Side-chain swaps in a minibinder against a Leptospira DUF695 protein

The target is a DUF695 domain-containing protein from Leptospira.

Target sequence: MKIEHPDRKNLKIQDKWTVLNGDHSGKPLVVRLNIWAASIKGHPQYSQRVGIALPLRSASEQMPDLNAVEDYLFDHAQKDNAAIIVAIVTFPDVREFTLYYNDTTQLAPLLANLQKQFPQFQFQHYLKADPEWLGYGEFQQ

Starting binder, the first working design: RSANRRAARSNVAPSPALSSTLGGSRVRVEVIDFDDDGRETSRRPATVFLSRLLLEILARLRRLLAR

All structures and binding outcomes here are computed predictions that only experiments could confirm.

1. Q: Do threonine in place of Asn4 and valine in place of Arg5 reduce the binder's predicted affinity? In its first helix, Asn4 touches target Lys16 and hydrogen-bonds to Trp17's backbone, while Arg5 lies against target Trp17 and Phe74 and salt-bridges Asp15. A: Yes, greatly, so the starting design stays. Both new residues touch only target Trp17, and the binder shifts. The lost polar links probably matter, though neither swap is tested alone.

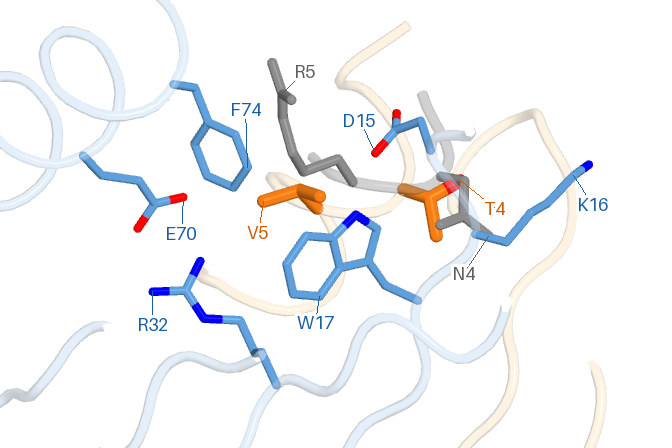
Threonine and valine in place of binder Asn4 and Arg5, with old side chains gray, new ones orange, and target residues, including Asp15, Trp17 and Phe74, blue. Only one of the repeated predictions is pictured each time, with dashes for its possible hydrogen bonds; the text goes by what most predictions agree on, which may be fewer bonds.

2. Q: Would leucine in place of Phe34 and lysine in place of Arg60 hurt the binder's grip? Phe34, in the first strand, contacts target Val19 and Lys16; Arg60, in the second helix, salt-bridges target Glu96 and rests on Tyr126. A: Yes, predicted binding weakens, and both swaps are dropped. Leu34 only grazes target Trp17 and Val19, while Lys60 hydrogen-bonds to target Gln124 instead. Poorer packing or the missing salt bridge could be responsible.

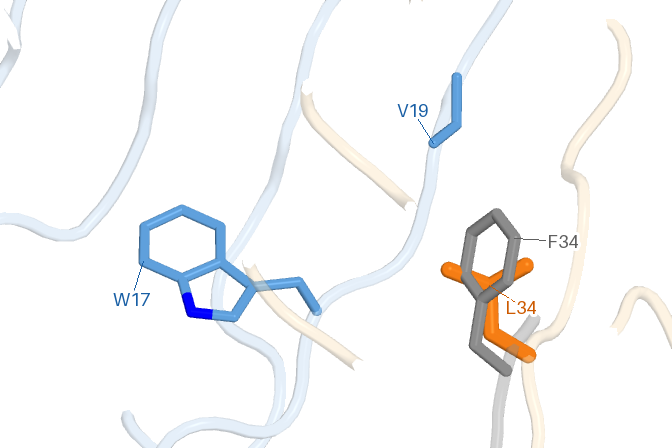
Leucine in place of binder Phe34, with target Trp17 and Val19.

3. Q: How should the mutant with glutamine in place of Glu30 rank against the working design? This first-strand residue pairs backbone to backbone with target Asn21. A: About level in predicted binding, so Glu30 stays. Glutamine keeps the same hydrogen bond, which presumably has no need of a charged side chain.

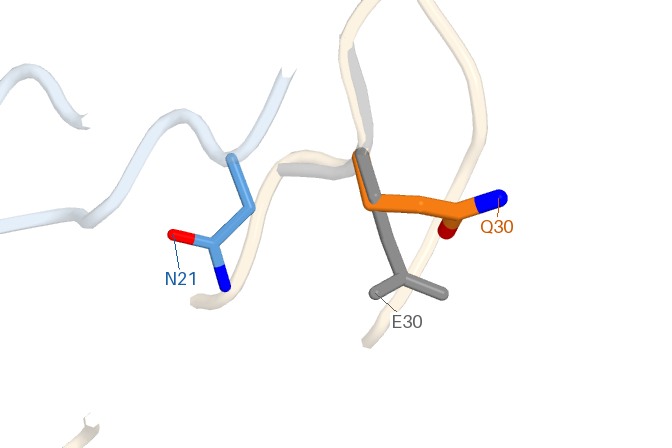
Glutamine in place of binder Glu30, with target Asn21.

4. Q: Consider arginine in place of Ile57, a second-helix residue lying against target Val89, Phe91 and Glu96. Does it raise, lower or preserve binding? A: It roughly preserves predicted binding, leaving the working design unchanged. Arg57 salt-bridges target Glu96 and leans on Tyr126, a gain that may just offset the hydrophobic contacts given up.

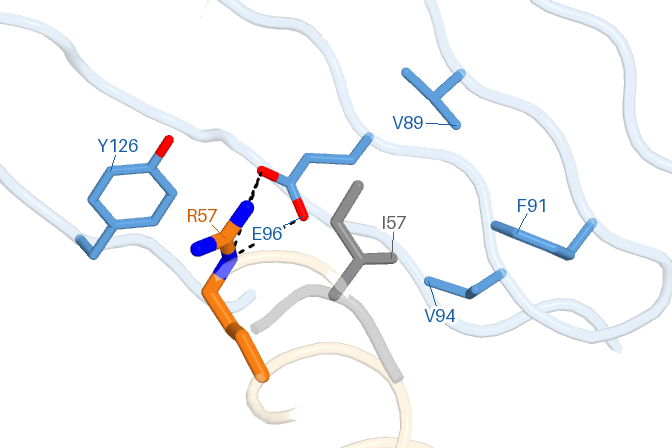
Arginine in place of binder Ile57, with target Val89, Phe91, Glu96 and Tyr126.

5. Q: Does threonine in place of Phe49, together with arginine in place of Ile57, damage the interface? Phe49, in the binder's second strand, grazes target Glu138; Ile57 meets target Val89, Phe91 and Glu96. A: No, predicted binding benefits, and this mutant becomes the working design. Arg57 again engages target Glu96 and Tyr126, and binder Leu50 gains contact with target His24 and Leu29. Since arginine alone is neutral, threonine appears to contribute. It hardly reaches target Glu138, so it may act by letting the adjoining loop settle differently.

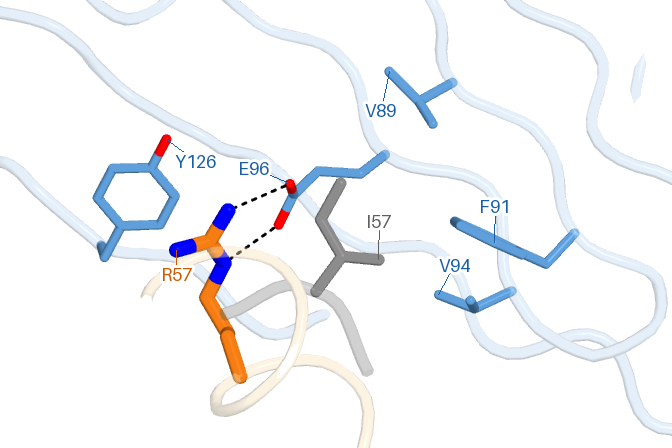
Arginine in place of binder Ile57, with target Val89, Phe91, Val94, Glu96 and Tyr126.

6. Q: Is asparagine in place of Glu30, the backbone partner of target Asn21, predicted to improve on the working design? A: No, the two are roughly equal, and Glu30 stays. Nearby contacts rearrange, but the pairing survives, again suggesting that the backbone matters most here.

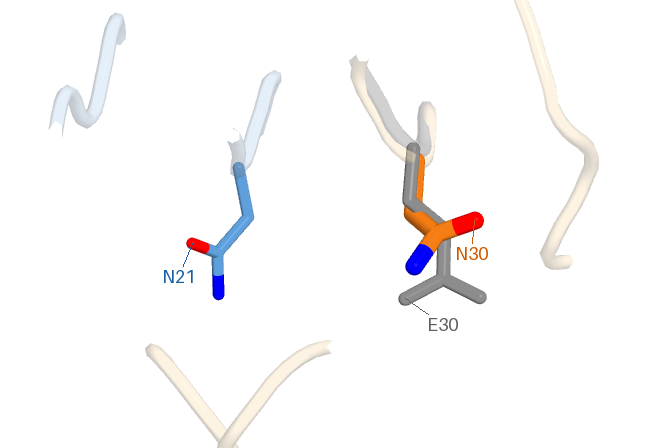
Asparagine in place of binder Glu30, with target Asn21.

7. Q: Does leucine in place of Val29 reduce the binder's affinity? This first-strand valine nestles against target Leu20, Asn21 and Gly22. A: Yes, predicted affinity falls sharply, so valine stays. Leucine touches the same residues, while binder Leu50 loses target Leu29 and binder Leu58 loses target Val94. The contacts do not readily explain so large a drop; valine's compact shape and preference for strands may suit the site better.

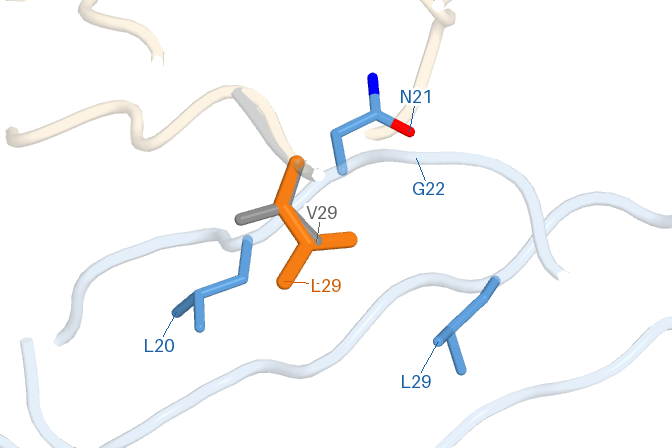
Leucine in place of binder Val29, with target Leu20, Asn21, Gly22 and Leu29.

8. Q: Would asparagine in place of Phe34 and lysine in place of Leu58 hurt the binder's grip? Phe34 covers target Val19, and Leu58, in the second helix, touches target Phe91 and Val94. A: Yes, modelled binding is much weaker, and neither is kept. Asn34 merely brushes target Trp17 and Val19, and Lys58 retains only target Phe91. Both put polar groups against hydrophobic surface, a likely cost, though their shares cannot be separated.

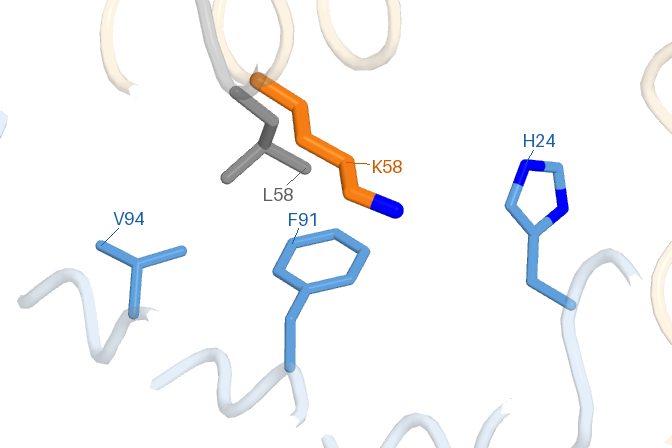
Lysine in place of binder Leu58, with target His24, Phe91 and Val94.

9. Q: How should the mutant with asparagine in place of Arg9 and isoleucine in place of Pro14 rank? Arg9, in the binder's first helix, salt-bridges target Glu70 and Asp71 and touches Asn67 and the like-charged Arg32; loop residue Pro14 grazes target Pro28. A: Below the working design in predicted binding, so it is set aside. Asn9 touches target Arg32 and hydrogen-bonds to Arg95, while Ile14 rests on target Pro28. These contacts probably fail to repay the lost salt bridges.

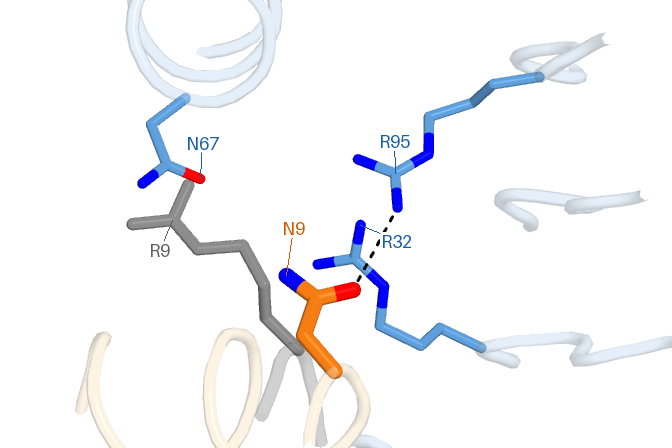
Asparagine in place of binder Arg9, with the old binder overlaid on the new pose beside target Arg32, Asn67 and Arg95.

10. Q: Consider valine in place of Glu30, which pairs with target Asn21, and glutamine in place of Leu58, which touches target Phe91 and Val94. Do they raise, lower or preserve binding? A: They lower predicted binding and are dropped. Val30 keeps the backbone pairing, while Gln58 touches only target Phe91. The earlier tolerance at position 30 points toward the loss of hydrophobic leucine as the cause, but valine is not tested alone.

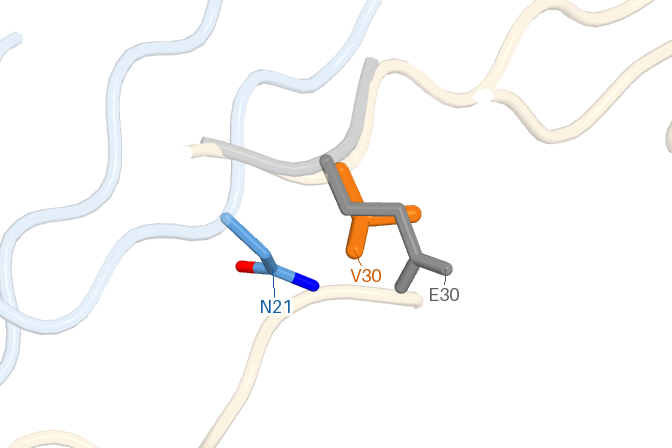
Valine in place of binder Glu30, with target Asn21.

11. Q: Does isoleucine in place of Arg57, a return to the starting residue, damage the interface? The arginine salt-bridges target Glu96 and lies against Tyr126. A: Yes, binding is expected to suffer, so arginine stays. Isoleucine scarcely reaches target Glu96, and binder Ser51 loses a hydrogen bond to target Glu138. Arginine's value thus seems to depend on context: neutral alongside binder Phe49, helpful alongside Thr49.

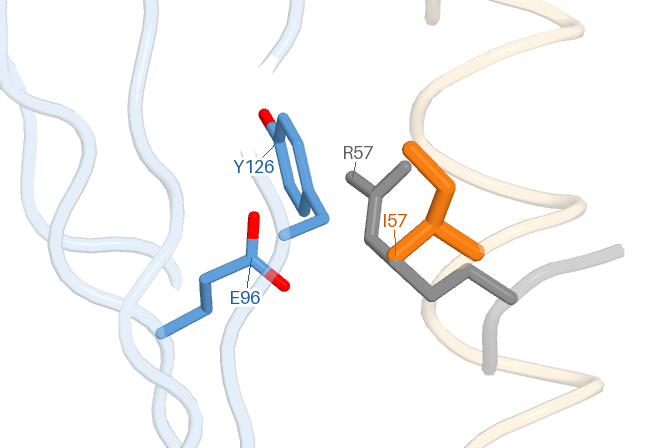
Isoleucine in place of binder Arg57, with target Glu96 and Tyr126.

12. Q: Is aspartate in place of Arg9 predicted to improve on the working design? The arginine sits near target Arg32 while salt-bridging Glu70 and Asp71. A: No, it is a step backward and is not kept. Asp9 forms salt bridges with target Arg32 and Arg95 instead, and binder Arg5 loses its bridge to target Asp15. The helix appears better served by acidic partners, even with a like charge nearby.

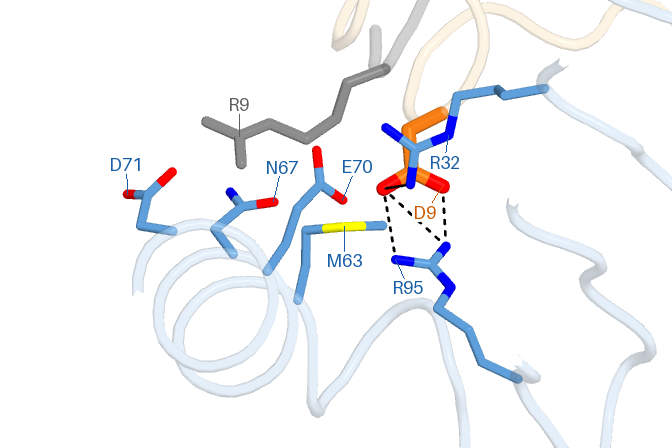
Aspartate in place of binder Arg9, with target Arg32, Glu70, Asp71 and Arg95.

13. Q: Does isoleucine in place of Val48, a second-strand residue touching target Phe139, reduce the binder's affinity? A: No, it raises predicted affinity, and this mutant becomes the working design. Ile48 reaches target Leu20 as well as Phe139, and binder Val31 also meets that leucine. The extra carbon plausibly fills a hydrophobic gap while keeping the branched shape that strands favor.

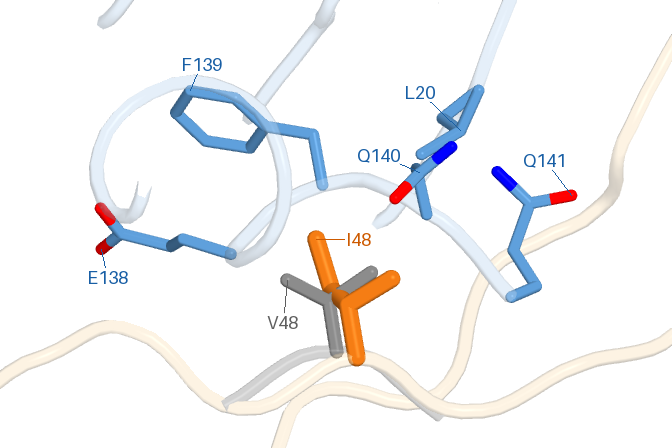
Isoleucine in place of binder Val48, with target residues including Leu20 and Phe139.

14. Q: Would threonine in place of Pro14, a loop residue with no lasting target contact in the working design, hurt the binder's grip? A: No, predicted binding holds steady, and proline stays. Threonine finds no consistent partner either, which probably explains the indifference.

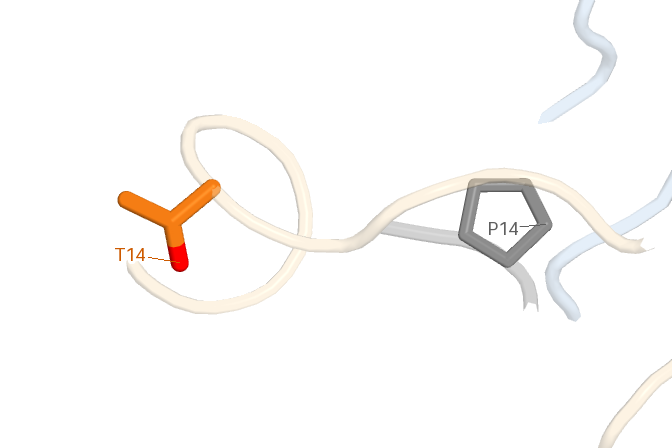
Threonine in place of binder Pro14, with the old binder overlaid on the new pose and no target residue near enough to show.

15. Q: How should the mutant with alanine in place of Val12 and glutamine in place of Glu30 rank? Val12, in a binder loop, brushes target Asn21, the backbone partner of binder Glu30. A: Level with the working design in predicted binding, so neither is adopted. Ala12 touches target Arg32, Gln30 keeps the pairing, and binder Pro14 meets target Pro28 and Val30. These added loop contacts seem to be worth little.

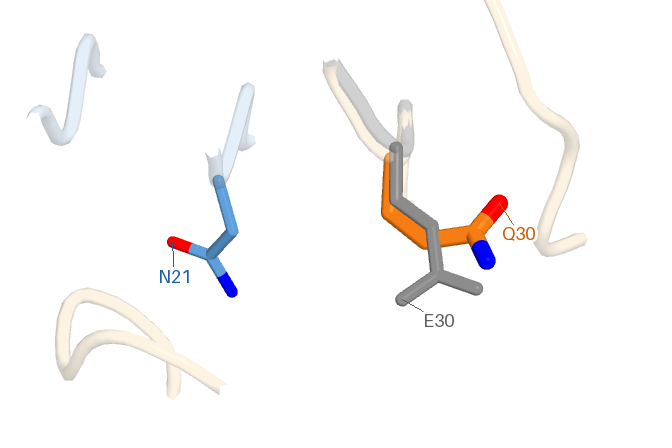
Glutamine in place of binder Glu30, beside target Asn21.

16. Q: Consider phenylalanine in place of Leu18, a loop residue grazing target Asn21, and valine in place of Leu65, a second-helix residue resting on target Pro55. Do they raise, lower or preserve binding? A: They preserve predicted binding, and the working design stands. Each repeats its predecessor's contact, suggesting that both sites allow some variation in size.

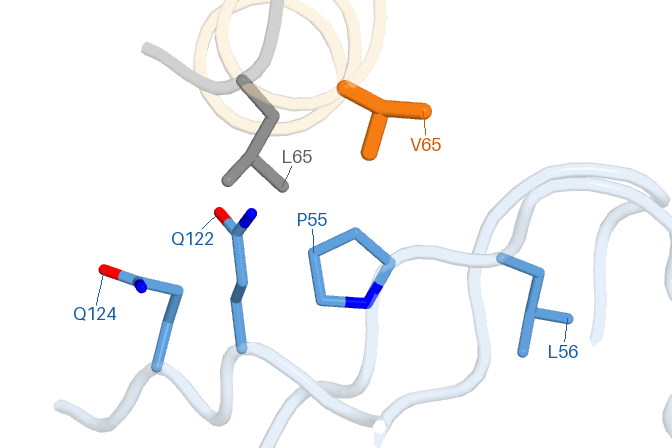
Valine in place of binder Leu65, with target Pro55, Leu56, Gln122 and Gln124.

17. Q: Do valine in place of Leu65 and glutamine in place of Arg67 damage the interface? Leu65 touches target Pro55, while Arg67, at the binder's end, has no regular target partner. A: No, binding is expected to hold, and neither is carried forward. Val65 still meets target Pro55 and Gln67 remains free, so the charge on this last side chain appears dispensable.

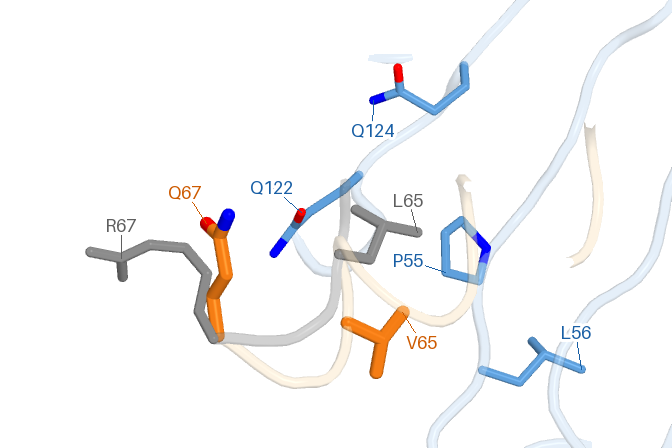
Valine and glutamine in place of binder Leu65 and Arg67, with target Pro55, Leu56, Gln122 and Gln124.

18. Q: Is glutamate in place of Ala13, a loop residue that skims target Asn21, predicted to improve on the working design? A: No, it is roughly equal, and alanine stays. Glu13 hydrogen-bonds to target Asn21 through its own backbone, so the new acidic side chain seems to add little.

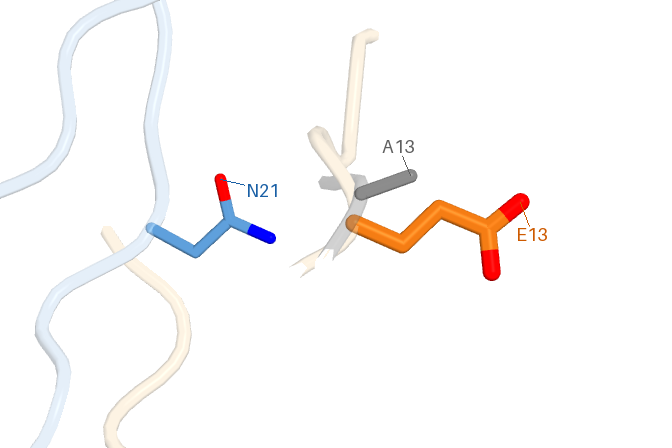
Glutamate in place of binder Ala13, with target Asn21.

The best design overall is mutant 13, with isoleucine in place of Val48, threonine in place of Phe49 and arginine in place of Ile57. It is predicted to bind far better than the start, and its interface is modelled with confidence.

Final binder: RSANRRAARSNVAPSPALSSTLGGSRVRVEVIDFDDDGRETSRRPATITLSRLLLERLARLRRLLAR

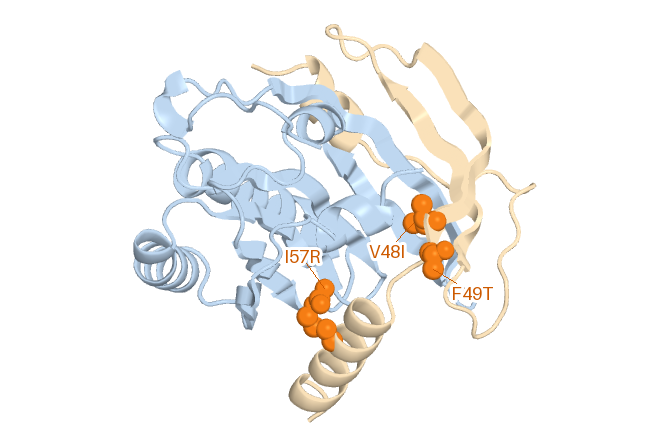
The whole final complex, with the target pale blue, the binder pale orange and the side chains that differ from the start as orange spheres.

The predictions favor a binder whose first strand pairs with target Val19 and Asn21, supported by closely fitted hydrophobic side chains. These include valine at binder position 29 and isoleucine at 48, which spans target Leu20 and Phe139. Binder Phe34 on target Val19 and binder Leu58 on target Phe91 also look worth keeping, although that evidence comes from paired swaps.

They also favor arginines facing the target's acids: binder Arg9 at Glu70 and Asp71, probably binder Arg5 at Asp15, and binder Arg57 at Glu96 when the binder also carries Thr49. Binder position 30 accepts glutamate, glutamine or asparagine, and 65 accepts leucine or valine. The changes to avoid are giving up those arginines, enlarging binder Val29 to leucine and, most likely, putting polar side chains at 34 or 58.